Designing a minibinder for bovine interleukin-2

The target is interleukin-2 from Bos taurus: APTSSSTGNTMKEVKSLLLDLQLLLEKVKNPENLKLSRMHTFDFYVPKVNATELKHLKCLLEELKLLEEVLNLAPSKNLNPREIKDSMDNIKRIVLELQGSETRFTCEYDDATVNAVEFLNKWITFCQSIYSTMT

The starting binder is: DNAQAERLRQEAEALYEEIARLDPGSDEAEEAQQIFKDLVIYKGLLDVPSLTADQKARIRAILARLLADLRDLLARQEARLAQ

Backbone model:
């Protein structure tokens, strides 16, 4: 069985990722940013996942690059590019730590797309599911 | 590739301008303007070097969908105006 320090570190990293995604969602949901409409019209794919496994988090990173670029192309008074970059860098670092050793894994996505708010909510739910299996 | 994306942008521009010409100030003209603005933004993402080839292919698919949306919008506008 894994040591408590190994399991505890994974739980802490999943919790940190969850909190960072929630903070990013609050930036995207800000009413002044929603008035820019472009965040509502950009489409994001969500992955097909059969199980709640950490390996699927790499699919977050692929789509997160698109979200970052979309947010940078639709600036607002309340969307500071440095804050966006810092949030994305933090999420990226945590995901890379959680992935561990890679097996070959190709992300598969649903045909349907979602907006940025729905995209972040689906990943928050995914992280919540992972966290609940650890507790 | 860039040439395919530029052809899509040119066709989208022609559709947007036709929709705006047929009924200036209409709901269709406003919607066409938004679709075209979105298309130009998505086309700009093809120039971002950190995006993968797979991501750029998906962006090109989005461009094609937005163009189809403009074609559908023009068809609906023409049907409305014929009545």
């Amino acid at each position: 069985a894994p040591t408590s320090s190994s399991t505890g570190n994974t739980m802490k990293e999943v919790k940190s990722l969850l909190l960072d995604l929630q903070l990013l969602l609050e930036k995207v949901k800000n009413p002044e940013n929603l008035k820019l409409s472009r965040m509502h019209t950009f489409d994001f794919y969500v992955p097909k996942v059969n199980a709640t496994e950490l390996k699927h988090l790499k699919c977050l990173l692929e789509e997160l690059k698109l979200l970052e670029e979309v947010l940078n192309l639709a600036p607002s008074k309340n969307l500071n590019p440095r804050e966006i970059k810092d949030s994305m860098d933090n999420i990226k670092r945590i995901v890379l730590e959680l992935q561990g050793s890679e097996t070959r894994f190709t992300c598969e996505y649903d045909d349907a797309t979602v907006n940025a708010v729905e995209f972040l909510n689906k990943w928050i739910t995914f992280c919540q599911s992972i966290y609940s299996t650890m507790t | 590739d860039n040439a395919q994306a530029e052809r899509l942008r040119q066709e989208a521009e022609a559709l947007y301008e036709e929709i705006a010409r047929l009924d200036p100030g209409s709901d269709e003209a406003e919607e066409a303007q938004q679709i075209f603005k979105d298309l130009v933004i998505y086309k700009g993402l093809l120039d971002v070097p950190s995006l993968t080839a797979d991501q750029k292919a998906r962006i090109r698919a989005i461009l094609a969908r937005l163009l189809a949306d403009l074609r559908d919008l023009l068809a609906r506008q023409e049907a409305r105006l014929a009545q």

Every structure and binding outcome here is predicted by computation, and none is measured.

1. What happens if we change binder Ile62, in helix 3, to Phe? The isoleucine has no partners we can name, because the starting design finds no reliable position on the target. Computed binding goes up sharply, and this mutant becomes the reference, the design we build on and compare against. Phe62 rests against target Thr41 and Phe42. It probably reaches this target loop more easily than the shorter, beta-branched isoleucine does.

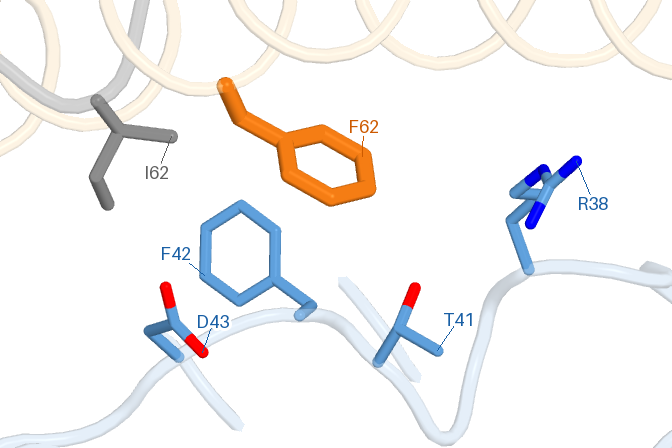
Binder Ile62 to Phe, with the old side chain gray, the new one orange, and target Arg38, Thr41, Phe42 and Asp43 blue. Each close-up shows one of several predicted models, with close polar atoms joined by dashes; a bond that most other predictions lack is treated as absent in the text.

2. Is there anything to gain from binder Glu31 to Trp, at a helix 2 position with no steady hold on the target? The mutant underperforms in silico. Trp31 only grazes target Met39, binder Lys37 comes near the like charge of target Lys35, and binder Val48 and Ile59 lose their packing. The large ring seems to disturb the interface while adding little of its own.

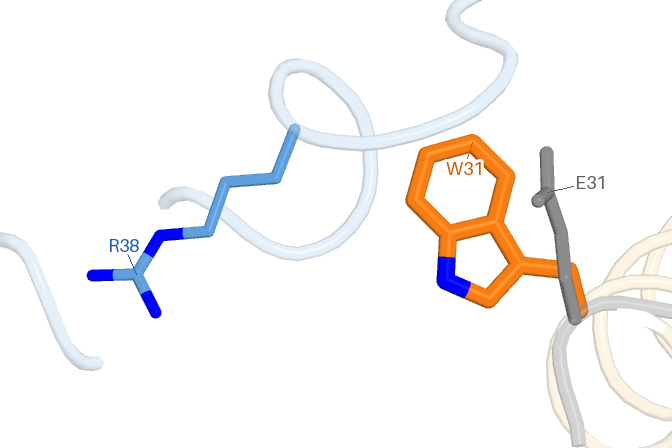
Binder Glu31 to Trp, shown with target Arg38.

3. Does a change as small as binder Ile59 to Leu matter, where helix 3 meets target Phe42? It is predicted to destabilize the complex. Leucine touches the same ring, but binder Tyr42 loses target Leu73 as helix 2 makes other contacts. Moving the side chain's branch point may alter how the helices sit, though the contacts give no clear cause.

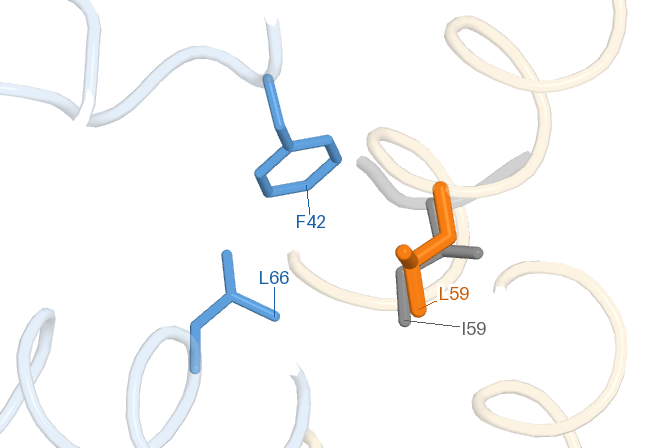
Binder Ile59 to Leu, with target Phe42 and Leu66.

4. Binder Phe62 lies against target Thr41 and Phe42, so what follows from Phe62 to Gln? Computed binding is about the same, and the reference keeps Phe. The binder shifts, and Gln62 packs against and hydrogen-bonds to target Asp43, while binder Asp38 forms a salt bridge with target Arg38. These polar contacts apparently make up for the packing lost here and at binder Tyr42 and Ile59.

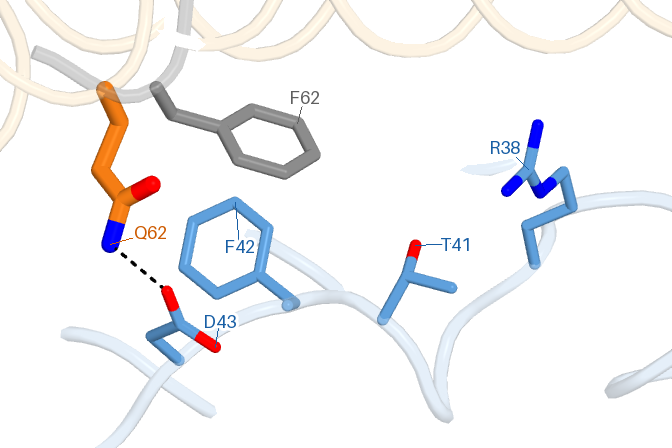
Binder Phe62 to Gln, with target Arg38, Thr41, Phe42 and Asp43.

5. What about binder Asp38 to Asn, in helix 2, where the aspartate only brushes target Leu36, Ser37 and Arg38? The substitution is expected to hurt. Asn38 hydrogen-bonds to the backbone of target His40, but binder Val48, Gln55 and Ile59 each give up a contact. The new bond may favor an arrangement that suits the rest of the interface less well.

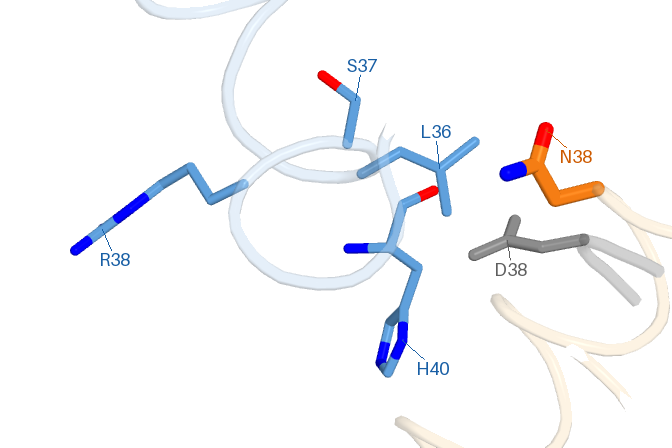
Binder Asp38 to Asn, with target Leu36, Ser37, Arg38 and His40.

6. In helix 3, binder Arg58 hydrogen-bonds to the backbone of target Asp43, leans on target Tyr45 and forms a salt bridge with target Glu63. How does Arg58 to Asn fare? It runs level with the reference in silico, so Arg stays. Asparagine preserves the backbone bond and the tyrosine contact. The lost salt bridge may be dispensable, or offset by a new one between binder Asp69 and target Arg38.

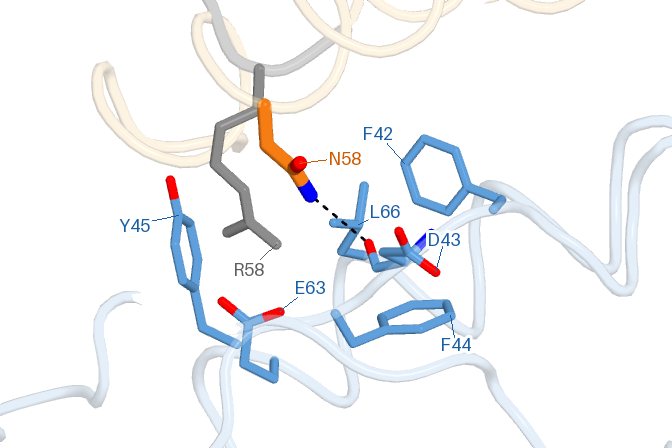
Binder Arg58 to Asn, with target residues including Asp43, Tyr45 and Glu63.

7. What should we expect from binder Tyr42 to Glu, in helix 2, where the ring nestles among target Leu36, Phe42, Val70 and Leu73? The mutant is far less likely to bind, by the model. It no longer settles into a reliable position. The likely reason is that a carboxylate is costly to strip of water, and this hydrophobic patch offers nothing in return.

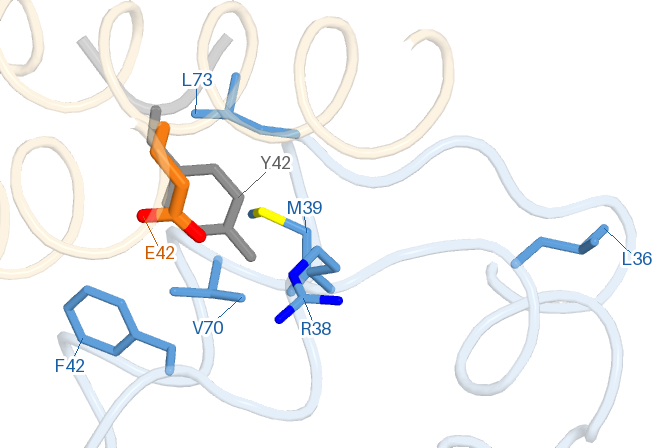
Binder Tyr42 to Glu, with target residues including Leu36, Phe42, Val70 and Leu73.

8. Can binder Asn2 to Asp make a difference from helix 1, where the asparagine has no lasting target contact? Computed binding hardly moves, and the reference stands. Asp2 finds no partner either, which probably explains the result despite small contact changes elsewhere.

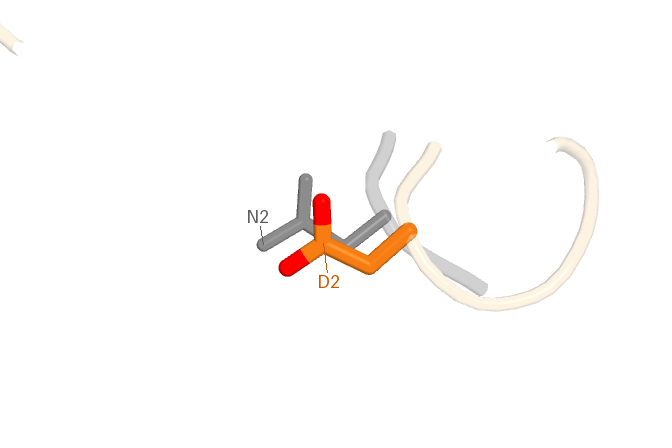
Binder Asn2 to Asp, with no target residue near enough to draw.

9. Binder Leu51 sits in a loop against target Lys65 and Leu66. What does Leu51 to Trp do? The complex is predicted to be about as stable as before, and Leu is retained. Tryptophan keeps both partners and reaches target Glu69, while binder Gln55 loses its bond to target Glu62. There seems to be room for a larger residue, with gains and losses cancelling.

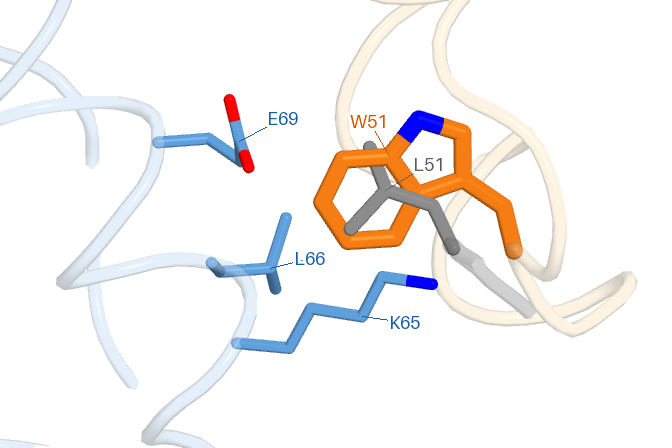
Binder Leu51 to Trp, with target Lys65, Leu66 and Glu69.

10. How about binder Gln34 to Ser, shortening a helix 2 side chain that just skims target Ser37? It is expected neither to help nor to hurt, and is not carried forward. Ser34 hydrogen-bonds to target Arg38, which also gains a salt bridge with binder Asp38. Such bonds may bring little net benefit because they replace bonds to water.

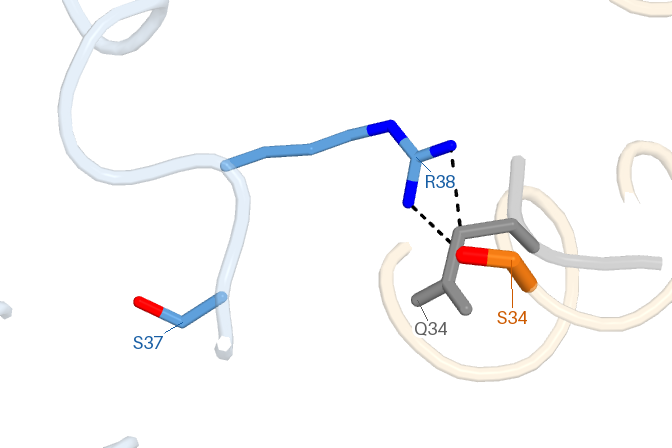
Binder Gln34 to Ser, with target Ser37 and Arg38.

11. Return to binder Tyr42 and its target partners Leu36, Phe42, Val70 and Leu73: what comes of Tyr42 to Ile? The mutant roughly matches the reference in silico and does not replace it. Of those partners, isoleucine keeps only target Phe42, while binder Gln34 picks up target Leu36. A smaller hydrophobic residue appears adequate when its neighbors adjust.

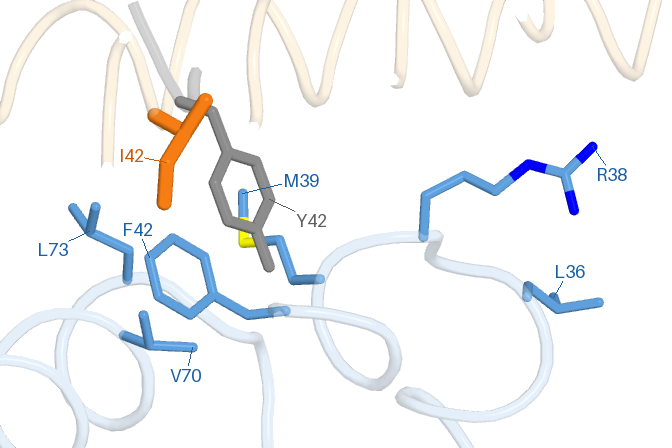
Binder Tyr42 to Ile, with target residues including Leu36, Phe42, Val70 and Leu73.

12. Binder Pro49 is a loop residue with no consistent target partner, so does Pro49 to Glu change anything? Predicted binding stays much the same, and Pro remains. Glutamate does not engage the target either, suggesting that this spot tolerates both added charge and a freer backbone.

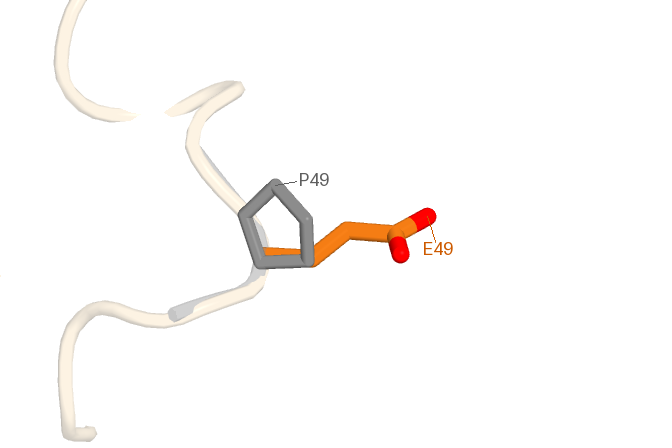
Binder Pro49 to Glu, with no target residue close enough to show.

13. Next door in the loop, binder Val48 presses against target Glu69. What is the effect of Val48 to Ser? Computed binding goes down. Ser48 hydrogen-bonds to the same glutamate, and polar contacts appear elsewhere, so the contacts alone do not explain the drop. Perhaps valine's packing is worth more than a hydrogen bond that must compete with water.

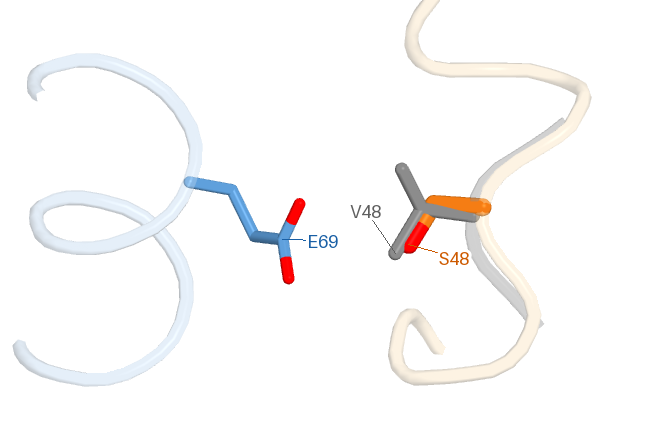
Binder Val48 to Ser, with target Glu69.

14. Where does binder Arg58 to Phe lead, given the arginine's ties to target Asp43, Tyr45 and Glu63? It is predicted to destabilize the complex severely, and no dependable binding arrangement remains. Since asparagine is tolerated here, loss of charge is an unlikely explanation on its own. More probably, the site needs a polar side chain that can bond to the target backbone, as phenylalanine cannot.

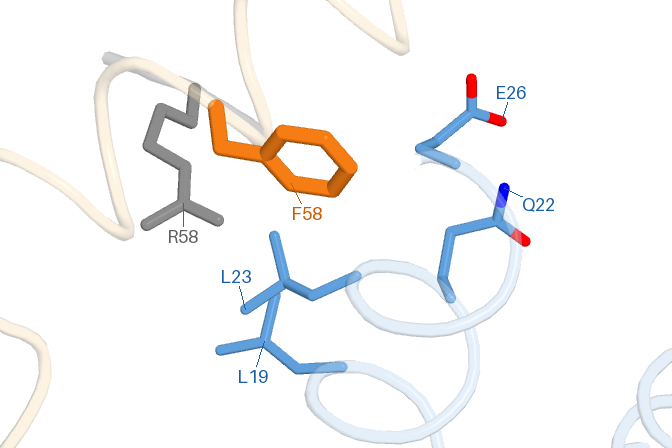
Binder Arg58 to Phe, with the old binder overlaid on the new pose and target Leu19, Gln22, Leu23 and Glu26 drawn.

15. And binder Tyr42 to Lys, replacing the ring that meets target Leu36, Phe42, Val70 and Leu73? This mutant is less likely to bind, by the model, though the drop is smaller than with glutamate. It too cannot be placed with confidence. The patch seems to disfavor either charge, with lysine's longer hydrocarbon stem perhaps softening the penalty.

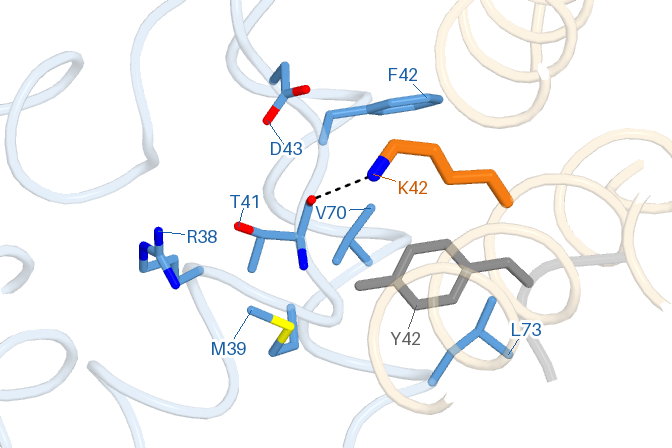
Binder Tyr42 to Lys, with target residues including Met39, Phe42, Val70 and Leu73.

16. Binder Gln55, in helix 3, hydrogen-bonds to the backbone of target Glu62. How does Gln55 to Tyr compare? It underperforms in silico. Tyrosine keeps that bond and adds packing against target Lys65 and Leu66, but binder Tyr42 parts from target Leu73 and binder Val48 from target Glu69. The bulkier ring may be pushing those contacts apart.

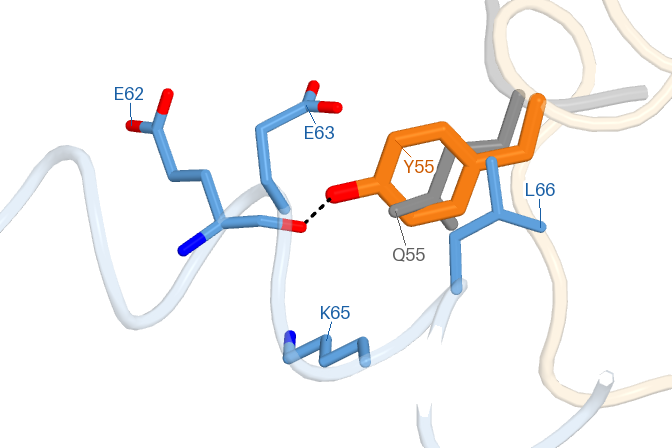
Binder Gln55 to Tyr, with target Glu62, Glu63, Lys65 and Leu66.

17. What if we change binder Asp38 to Trp, where the aspartate lightly touches target Leu36, Ser37 and Arg38? Computed binding is essentially unchanged, and Asp stays. Trp38 bonds to the backbone of target Leu36 and lies against target Leu36, Ala74 and Pro75. Lost packing at binder Tyr42 and Ile59 probably offsets these gains. The result also suggests that asparagine's poor showing here is not simply a matter of lost charge.

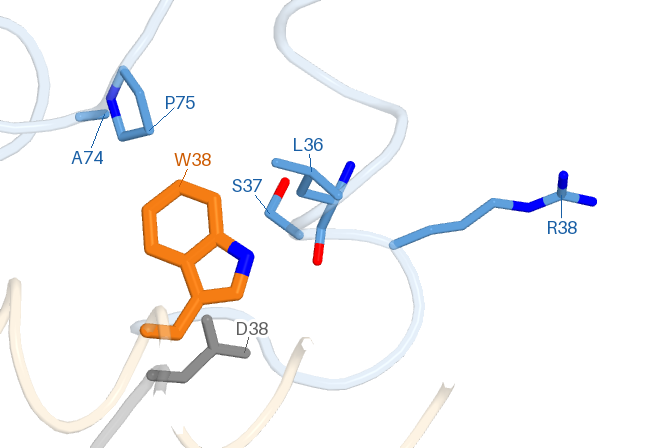
Binder Asp38 to Trp, with target Leu36, Ser37, Arg38, Ala74 and Pro75.

18. Binder Tyr42 to Phe removes only a hydroxyl from the ring facing target Leu36, Phe42, Val70 and Leu73. Does that register? The mutant slightly outperforms in silico and becomes the reference, with Phe62 still in place. The new ring contacts target Met39, Phe42 and Val70, and binder Asp69 pairs with target Arg38. A wholly nonpolar ring plausibly suits the patch a little better, consistent with the tolerance for isoleucine and the penalties for charge.

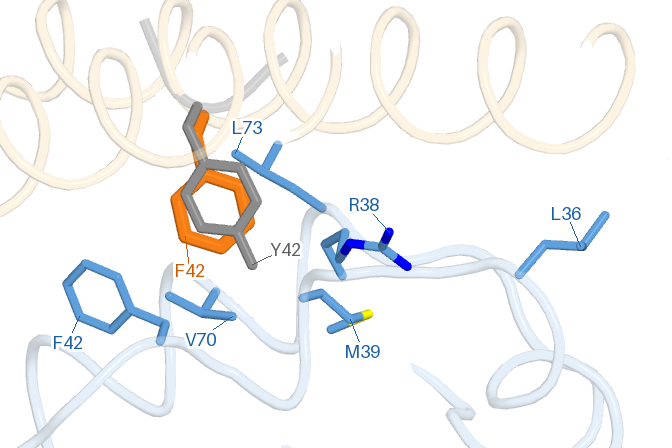
Binder Tyr42 to Phe, with target residues including Met39, Phe42, Val70 and Leu73.

19. What does binder Ile41 to Gly do, removing a helix 2 side chain that rests on target Leu73? It is predicted to stabilize the complex greatly, and the mutant becomes the reference. Gly41 scarcely meets that leucine, but binder Phe42 now packs against it, although binder Arg65 loses a salt bridge with target Asp43. Glycine usually costs a helix some stability, so the gain may come from clearing space for the neighboring ring to seat more fully.

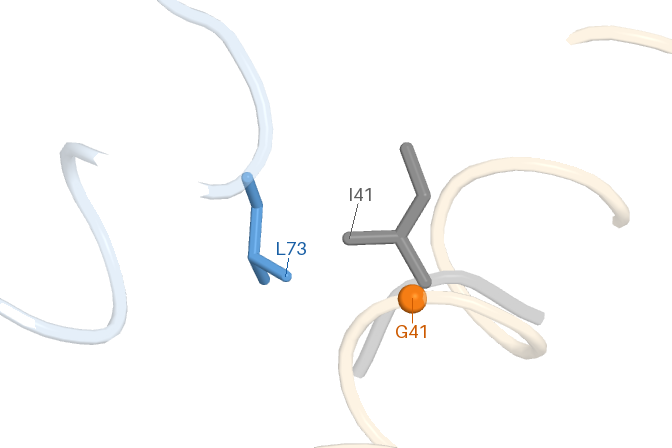
Binder Ile41 to Gly, with target Leu73.

The best design overall carries Ile62 to Phe, Tyr42 to Phe and Ile41 to Gly. It far outperforms the start in silico, and its interface is predicted with confidence. Its sequence is: DNAQAERLRQEAEALYEEIARLDPGSDEAEEAQQIFKDLVGFKGLLDVPSLTADQKARIRAFLARLLADLRDLLARQEARLAQ

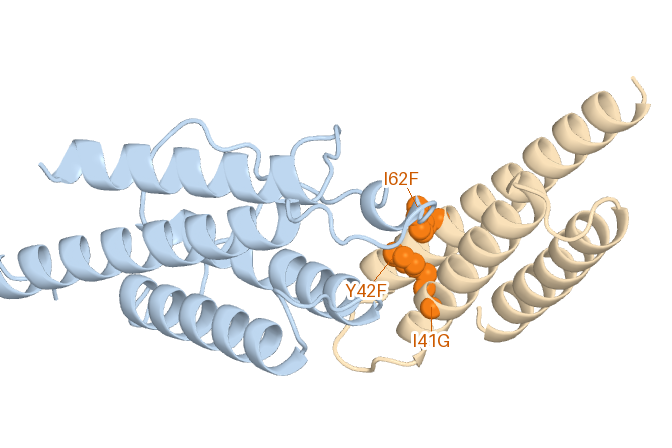
The whole final complex, with the target pale blue, the binder pale orange and the side chains that differ from the start as orange spheres.

So what does this target want from a binder? The predictions favor hydrophobic cover for target Met39, Phe42, Val70 and Leu73. At binder position 42, Phe does slightly better than Tyr, and Ile is about as good as Tyr. Next to it, Gly at 41 is strongly favored over Ile, at least alongside binder Phe42. From helix 3, binder Ile59 and Phe62 close around target Phe42. Ile is preferred to Leu at 59, while 62 accepts either Phe or, in a shifted pose, Gln.

Around this core, the predictions favor a hydrogen-bonding side chain, Arg or Asn, at binder position 58 to meet the backbone of target Asp43. They also favor binder Gln55 against the backbone of target Glu62, and nonpolar binder loop residues, Val at 48 and Leu or Trp at 51, along target Lys65, Leu66 and Glu69. In the final model, binder Glu31 and Asp69 both form salt bridges with target Arg38.

The choices to avoid in the binder, by the model, are above all a charge at 42, Phe at 58 and Ile at 41 or 62, followed by Trp at 31, Asn at 38, Ser at 48 and Tyr at 55. Extra hydrogen bonds or bulk do not by themselves raise computed binding, so judge each substitution by what happens across the whole interface.